# Side-chain choices in a minibinder against a DUF1801 protein

A phenylalanine projected from a helix of the target, a DUF1801 domain-containing protein from Sphingobacteriaceae, and three helices of a 69-residue minibinder gathered around it. Every structure and binding outcome described here came from computation rather than experiment.

Target sequence: MYARAVESKQTAQNLLSILEKQEQSAFVLGYKGATKMVMAKHVFNPFTKLSYFNAGKKMLNTAISKDNGNVELVFLRYATQMSAPSILGYNRHIEADKKLILRSLTNDEIDEQLAKTIVSFMKQQKLTPEEKQQLTTIAK

Starting binder sequence: SEEAEEVRALRDLVDYLLEHDPKNAGRMRRFLRRNNGMDIDTITDDQLAQLADDPGFADFLDWQLSLPQ

Co-folded model of the target and the binder:
């Protein structure tokens, strides 16, 4: 559902509604934060964009602090940082998040389906030769 | 409130630009001085609230957020 929220405002709004009704675990809070940042892409008003972005960033960072080392939440932060304009200053965890994700993939610490999603996303990004080699080795 | 959240988000952006992005801070400084008579280095939350309701600043902000990095 989250991947489709990136492409559709209606899906993003539906996902927020669902998450608001759930028990507010770190996992729910993290996806709520990420989905709010997706909503920023769907609105026209730049102040509304900033509000959604700021709220989502804070929620996702809080979620990660509550469940430190959760690779799925760290991946959400990595992915949202890679998508955000650099002027917003949302890029401070890229290298640390990437290192944790790559280490977790190398150590086979990630659910198979999630690992496939992460590897697919990371292959689309600009990586160093060393990082590309790591992904090639992991994919085998 | 939504207005308070917008002012807070705008404050966070201004603080980030002043500390970490002098090029974009400079763009916003020149715009505010020329168009609003405001000094970004001493800007108050009341002034940020006025900017959040200012169509000219909204156009500037939209432009600045869409700049390639």
């Amino acid at each position: 559902m989250y991947a489709r929220a990136v492409e559709s405002k209606q899906t993003a709004q539906n996902l927020l509604s669902i998450l608001e009704k759930q028990e507010q675990s770190a996992f729910v809070l993290g996806y709520k934060g990420a989905t709010k940042m997706v909503m920023a892409k769907h609105v026209f008003n730049p102040f509304t964009k900033l509000s959604y972005f700021n709220a989502g960033k804070k929620m996702l960072n809080t979620a990660i602090s509550k469940d430190n080392g959760n690779v799925e939440l760290v991946f959400l932060r990595y992915a949202t940082q890679m998508s955000a304009p650099s002027i917003l200053g949302y890029n401070r965890h890229i290298e640390a998040d990437k290192k944790l994700i790559l280490r977790s993939l190398t150590n086979d610490e990630i659910d198979e389906q999630l690992a496939k999603t992460i590897v697919s996303f990371m292959k689309q990004q600009k990586l160093t030769p060393e990082e590309k080699q790591q992904l090639t080795t992991i994919a085998k | 409130s939504e207005e308070a959240e917008e002012v807070r988000a705008l404050r966070d952006l201004v603080d980030y630009l002043l500390e970490h992005d002098p090029k974009n801070a400079g763009r916003m400084r020149r715009f505010l001085r020329r168009n609003n008579g405001m000094d970004i280095d001493t800007i108050t939350d009341d002034q940020l609230a006025q900017l959040a309701d200012d169509p000219g600043f909204a156009d500037f902000l939209d432009w600045q957020l869409s700049l390639p990095q």

That phenylalanine was target Phe47. All mutations were in the binder, and each candidate was compared with the template, the best design up to that point.

(1) The mutation p.Asn24Ile replaced a helix 2 asparagine that rested against target Ile87. Here the change sharply lowered predicted binding. No reliable bound structure emerged, leaving the cause unclear, but a hydrophobic neighbour evidently did not guarantee that a hydrophobic replacement would fit.

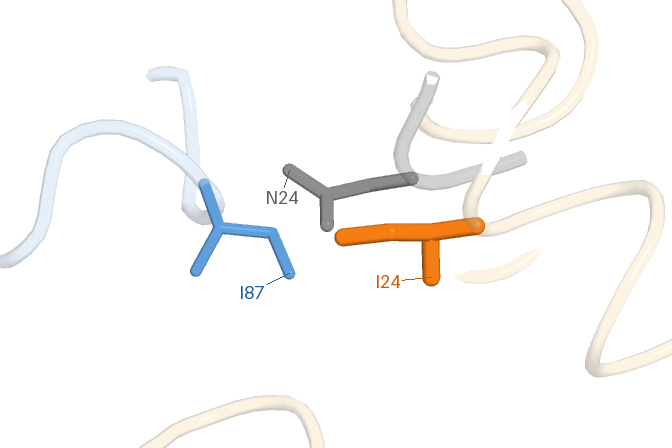
The p.Asn24Ile site beside target Ile87, with the old side chain gray, the new one orange and the target residue blue. Only one of the repeated predictions is pictured each time, with dashes for its possible hydrogen bonds; the text counts only contacts that most of the models share.

(2) In helix 1, p.Leu10Trp replaced a leucine that grazed target Phe47 and Leu50. If this mutation was made, the binder was predicted to bind far worse. Its placement became uncertain, perhaps because the bulky indole lacked room.

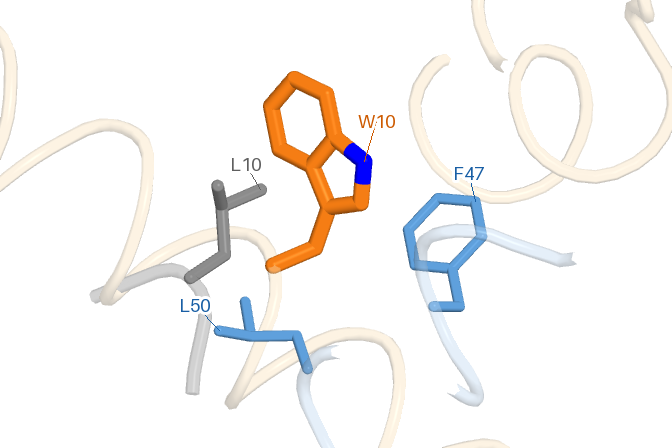
The p.Leu10Trp site with target Phe47 and Leu50.

(3) Farther along helix 1, p.Leu17Tyr altered a leucine packed against target Ile87. The variant was predicted to bind worse. It had no dependable docked position, and either the ring or its hydroxyl could have been responsible.

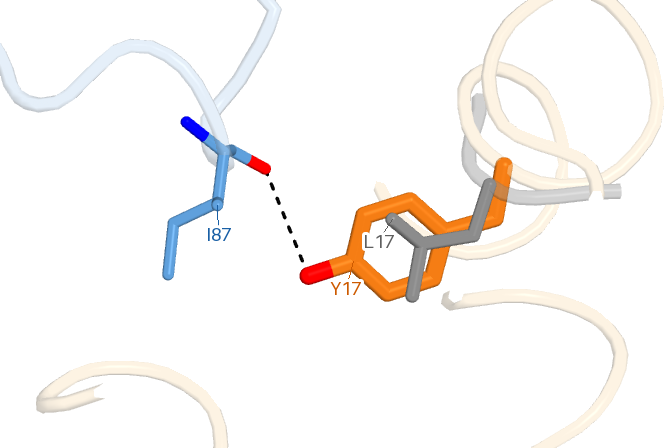
The p.Leu17Tyr site with target Ile87.

(4) With p.Leu17Phe, the same neighbour of target Ile87 became a ring without a hydroxyl. Relative to the template, the modelled interaction was far weaker. The binding mode was again unresolved, and the two results suggested that aromatic shape, more than polarity, was the difficulty.

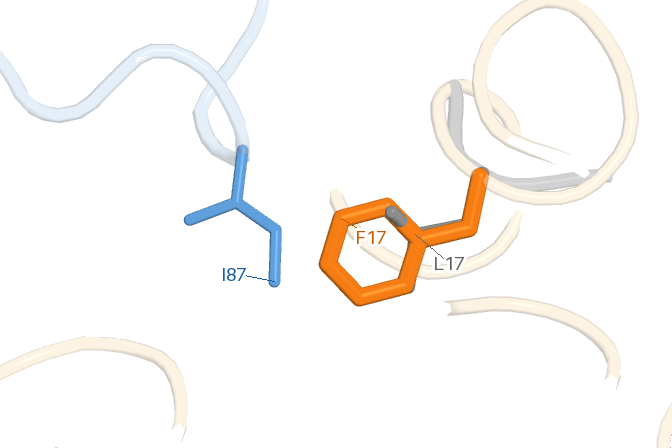
The p.Leu17Phe variant laid onto the template's pose, with target Ile87.

(5) In helix 4, p.Leu65Tyr replaced a leucine touching target Leu50 and Leu88. As long as it carried this mutation, the binder was expected to underperform the template. No trustworthy contacts could be read, though a rigid, polar-tipped ring may have fitted poorly against those leucines.

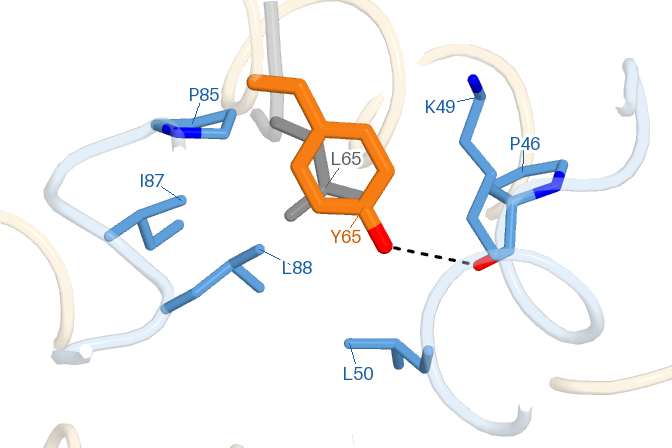
The p.Leu65Tyr site with target residues including Leu50, Ile87 and Leu88.

(6) This candidate combined p.His20Tyr, p.Gln64Leu and p.Leu65Arg. The histidine had hydrogen-bonded to target Arg92, the glutamine had touched target Ile87, and the leucine had met target Leu50 and Leu88. Following these mutations, predicted binding was far worse. The binder could not be placed with confidence. A charge among leucines was a plausible cause, but the three effects could not be separated.

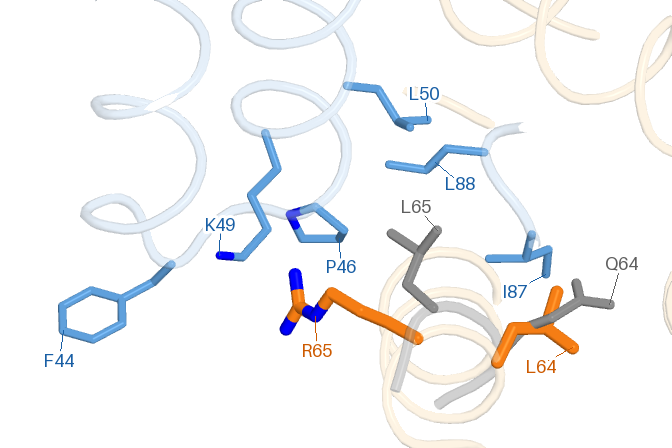
The p.Leu65Arg and p.Gln64Leu sites laid onto the template's pose, with target residues including Leu50, Ile87 and Leu88.

(7) The mutation p.Glu6Phe replaced a helix 1 glutamate that lay against target Phe47 and made a backbone hydrogen bond with target Ser51. Here the change lowered computed binding. No convincing complex resulted, possibly because a second ring was hard to accommodate beside the target's own.

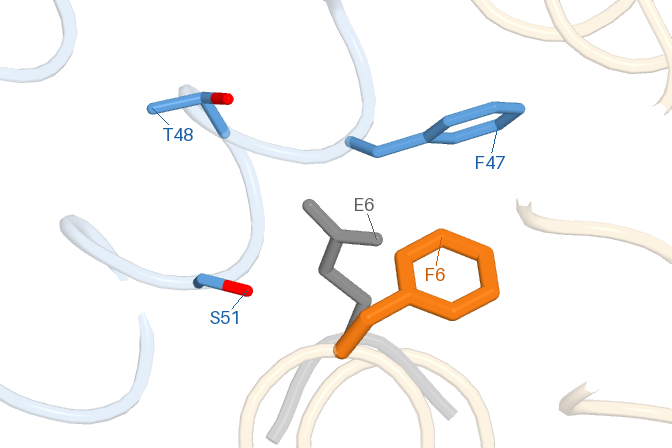
The p.Glu6Phe site with target Phe47, Thr48 and Ser51.

(8) One turn along, p.Ala9Lys replaced an alanine nestled against target Leu50 and Asn54. If lysine stood there, the binder was predicted to bind far worse. The bound arrangement was uncertain, but a long, charged chain probably exceeded the space that a methyl group had filled.

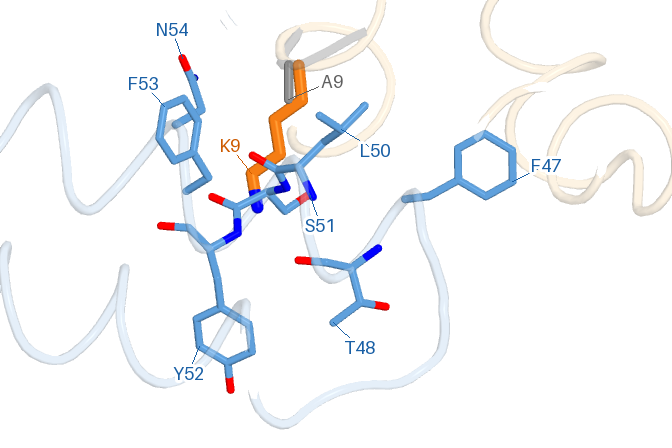
The p.Ala9Lys variant laid onto the template's pose, with target residues including Leu50, Ser51 and Asn54.

(9) With p.Glu6Ile, the glutamate contacting target Phe47 and Ser51 became a branched hydrocarbon. The variant was predicted to bind far better, and it became the template. Binder Ile6 kept the Phe47 contact without the hydrogen bond; elsewhere, binder Asp62 reached target Pro46 and binder Leu65 left target Leu88. A compact nonpolar side chain likely complemented the ring better than glutamate or phenylalanine had.

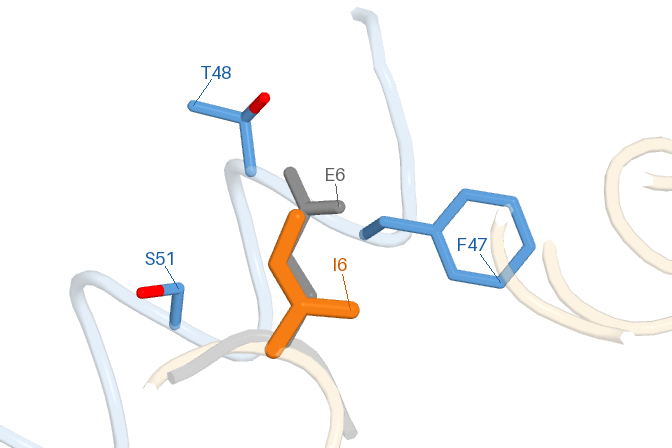
The p.Glu6Ile site with target Phe47, Thr48 and Ser51.

(10) In helix 4, p.Phe57Met replaced a ring that leaned on target Phe47. Relative to the template, the predicted interaction was weaker. Methionine still reached Phe47, and binder His20 gained a hydrogen bond to target Arg92, but a flexible chain probably packed less effectively than an aromatic ring.

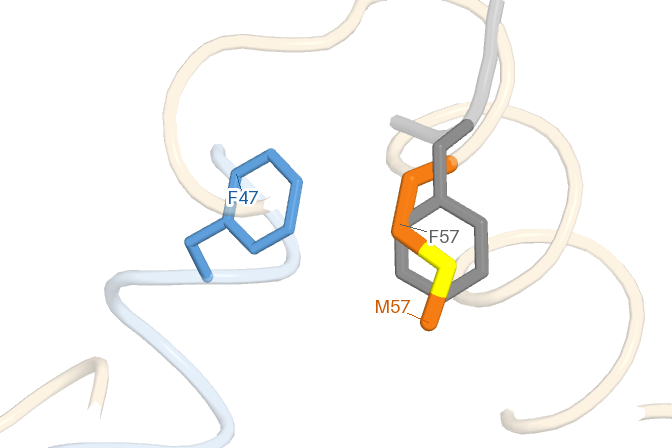
The p.Phe57Met site with target Phe47.

(11) The mutation p.Ala9Met lengthened the side chain facing target Leu50 and Asn54 without adding charge. As long as it was included, the binder was expected to fall far short of the template. Methionine touched target Leu50 and Ser51, while binder Asp12 lost its hydrogen bond to target Asn54 and its salt bridge to target Lys58. The bulk seemed to displace helix 1, and new contacts from binder Leu65 to target Ile87 and Leu88 did not compensate.

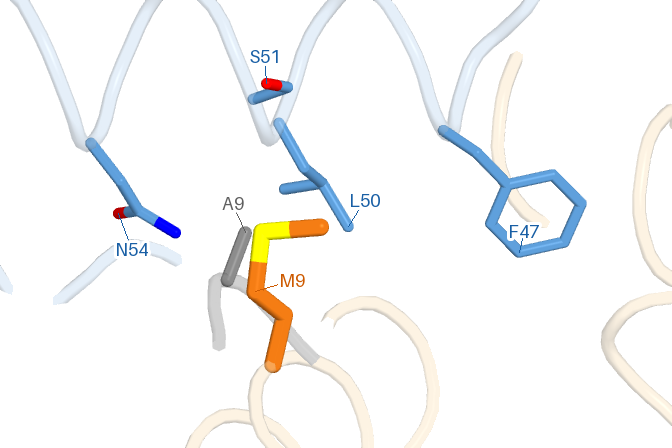
The p.Ala9Met site with target Phe47, Leu50, Ser51 and Asn54.

(12) Late in helix 1, p.His20Asn replaced a histidine that only brushed target Arg92 in this template. Following the mutation, predicted binding was about the same, and the template stayed. Asparagine made no lasting target contact, while binder Leu65 regained target Leu88. The histidine's light touch apparently mattered little.

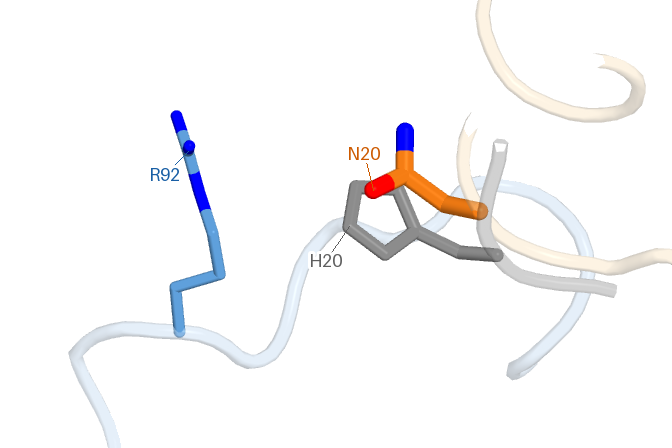
The p.His20Asn site with target Arg92.

(13) With p.Phe57Ile, the helix 4 ring against target Phe47 became a shorter, branched chain. Here the mutation greatly lowered predicted binding. No reliable complex emerged; taken with the methionine result, this suggested that hydrophobicity alone could not replace the ring's broad surface.

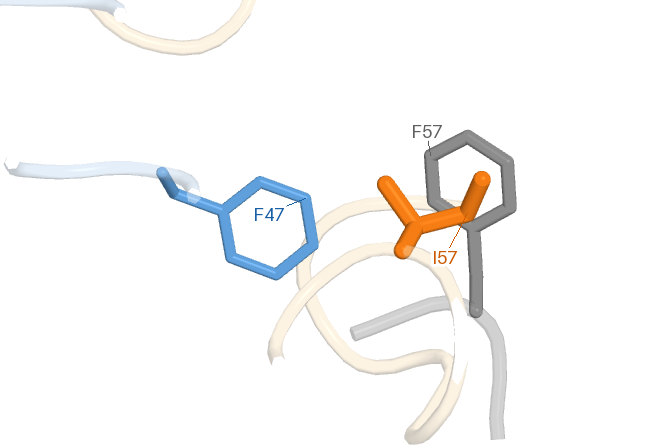
The p.Phe57Ile variant laid onto the template's pose, with target Phe47.

(14) Midway along helix 1, p.Leu13Asn replaced a leucine packed against target Leu50. If this mutation was made, modelled binding was far worse. Asparagine lost Leu50 and merely skimmed target Ile87 and Leu88, probably because a short, polar amide could not cover that greasy surface.

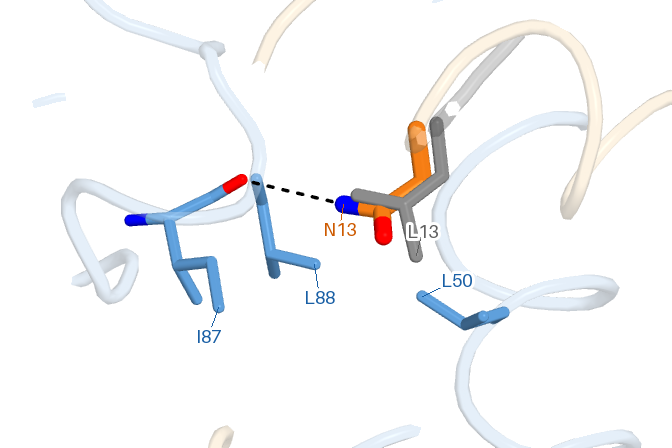
The p.Leu13Asn site with target Leu50, Ile87 and Leu88.

(15) The mutation p.Gln64Leu, now alone, replaced the helix 4 glutamine beside target Ile87. The variant was predicted to bind better and became the template, retaining p.Glu6Ile. Leucine kept the Ile87 contact, likely as a better nonpolar match, and binder Leu65 settled against target Leu88. The loss in candidate 6 therefore probably involved its other mutations.

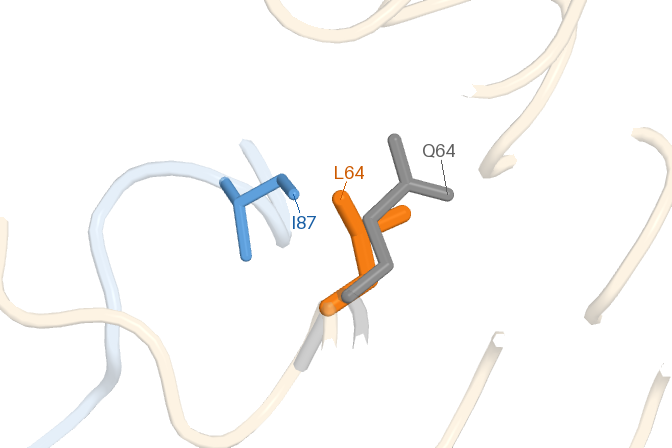
The p.Gln64Leu site with target Ile87.

(16) Early in helix 1, p.Glu5Asn replaced a glutamate that scarcely reached target Ser51. Relative to the template, the computed interaction was about equally strong, and the mutation was not kept. Asparagine made the same faint contact, as might be expected at the interface rim.

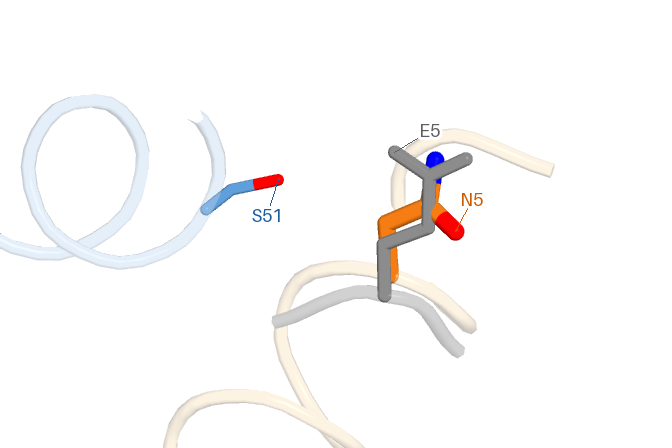
The p.Glu5Asn site with target Ser51.

(17) This candidate joined p.Ile6Ala, p.Ala52Trp and p.Gln69Leu. The isoleucine had pressed on target Phe47, the helix 3 alanine had grazed it, and the terminal glutamine had touched target Pro85 and Ser86. As long as all three were included, the binder was expected to trail far behind the template. Binder Trp52 met Phe47 and binder Leu69 kept the glutamine's partners, but binder Ala6 made only a backbone hydrogen bond with target Ser51, and binder Leu10 also lost Phe47. Poorer helix 1 packing was a possible cause, although no mutation was isolated.

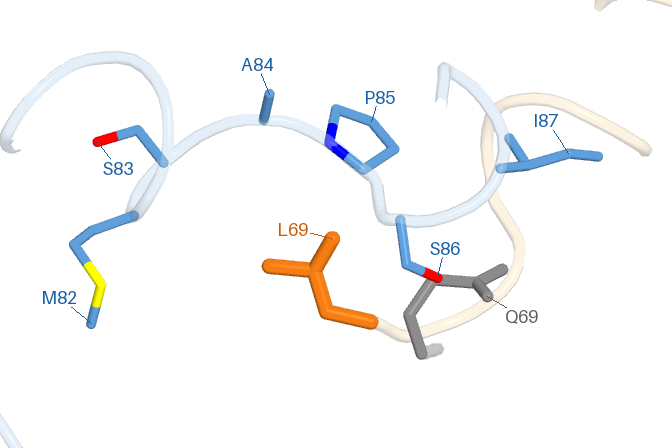
The p.Gln69Leu site with target residues including Pro85, Ser86 and Ile87.

(18) This candidate combined p.Leu13Met, p.Tyr16Glu and p.Leu61Ile. In helix 1, Leu13 had touched target Leu50, and Tyr16 had covered target Ile87, Leu88 and Gly89; in helix 4, Leu61 had met target Pro46 and Phe47. Following the mutations, predicted binding was better, and all three entered the template. Binder Met13 kept Leu50, binder Ile61 kept only Pro46, and binder Glu16 touched Gly89 while forming a salt bridge with target Arg92. Binder Gln69 also gained a hydrogen bond to the backbone of target Ser86. The new charge pair may have helped, but the gain belonged to the set.

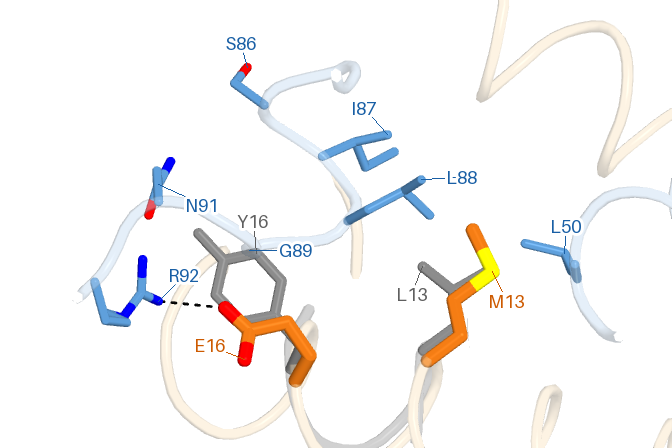
The p.Tyr16Glu and p.Leu13Met sites with target residues including Leu50, Gly89 and Arg92.

(19) The mutation p.Ala9Thr modestly enlarged the alanine against target Leu50 and Asn54. Here the change steeply lowered predicted binding. Threonine kept only Leu50, binder Asp12 stopped packing against Asn54, and binder Gln69 lost its contact with target Pro85 and its bond to the target Ser86 backbone. As with lysine and methionine, limited room was the likely reason, and threonine's low helix propensity may have added to it.

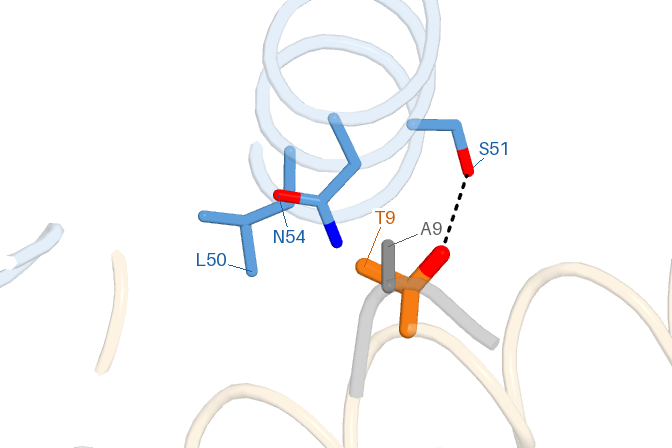
The p.Ala9Thr site with target Leu50, Ser51 and Asn54.

The best design overall was candidate 18, carrying p.Glu6Ile, p.Leu13Met, p.Tyr16Glu, p.Leu61Ile and p.Gln64Leu. Its interface was modelled with confidence, and it was predicted to bind far better than the start.

Final binder sequence: SEEAEIVRALRDMVDELLEHDPKNAGRMRRFLRRNNGMDIDTITDDQLAQLADDPGFADFIDWLLSLPQ

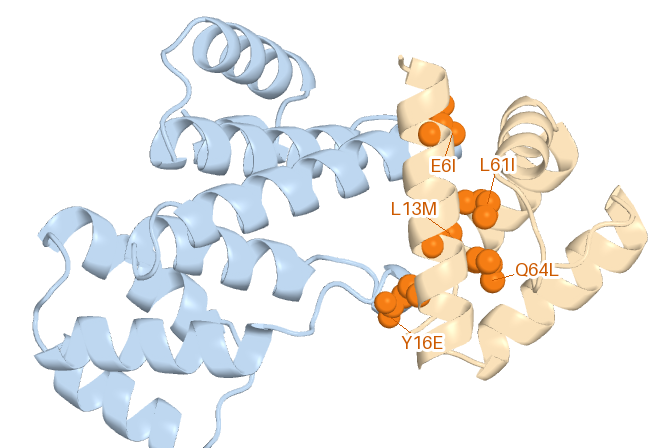
The final complex, with the target pale blue, the binder pale orange and the side chains that differ from the start as orange spheres.

The predictions favored a binder that enclosed target Phe47 with aliphatic Ile6 and Leu10, aromatic Phe57 and small Ala58. Opposite target Leu50, they favored alanine at binder position 9 and a nonpolar chain, leucine or methionine, at 13. Target Ile87 and Leu88 were best served by binder leucines at 17, 64 and 65, with Asn24 retained. Around this nonpolar core, the preferred design paired binder Asp12 with target Asn54 and Lys58, binder Glu16 with target Arg92, and binder Gln69 with target Ser86, although none of these pairings was tested alone. Binder positions 5 and 20 tolerated asparagine. The predictions disfavored enlarging binder position 9, removing the ring at 57, placing asparagine at 13 or isoleucine at 24, and introducing aromatic rings at 6, 10, 17 or 65.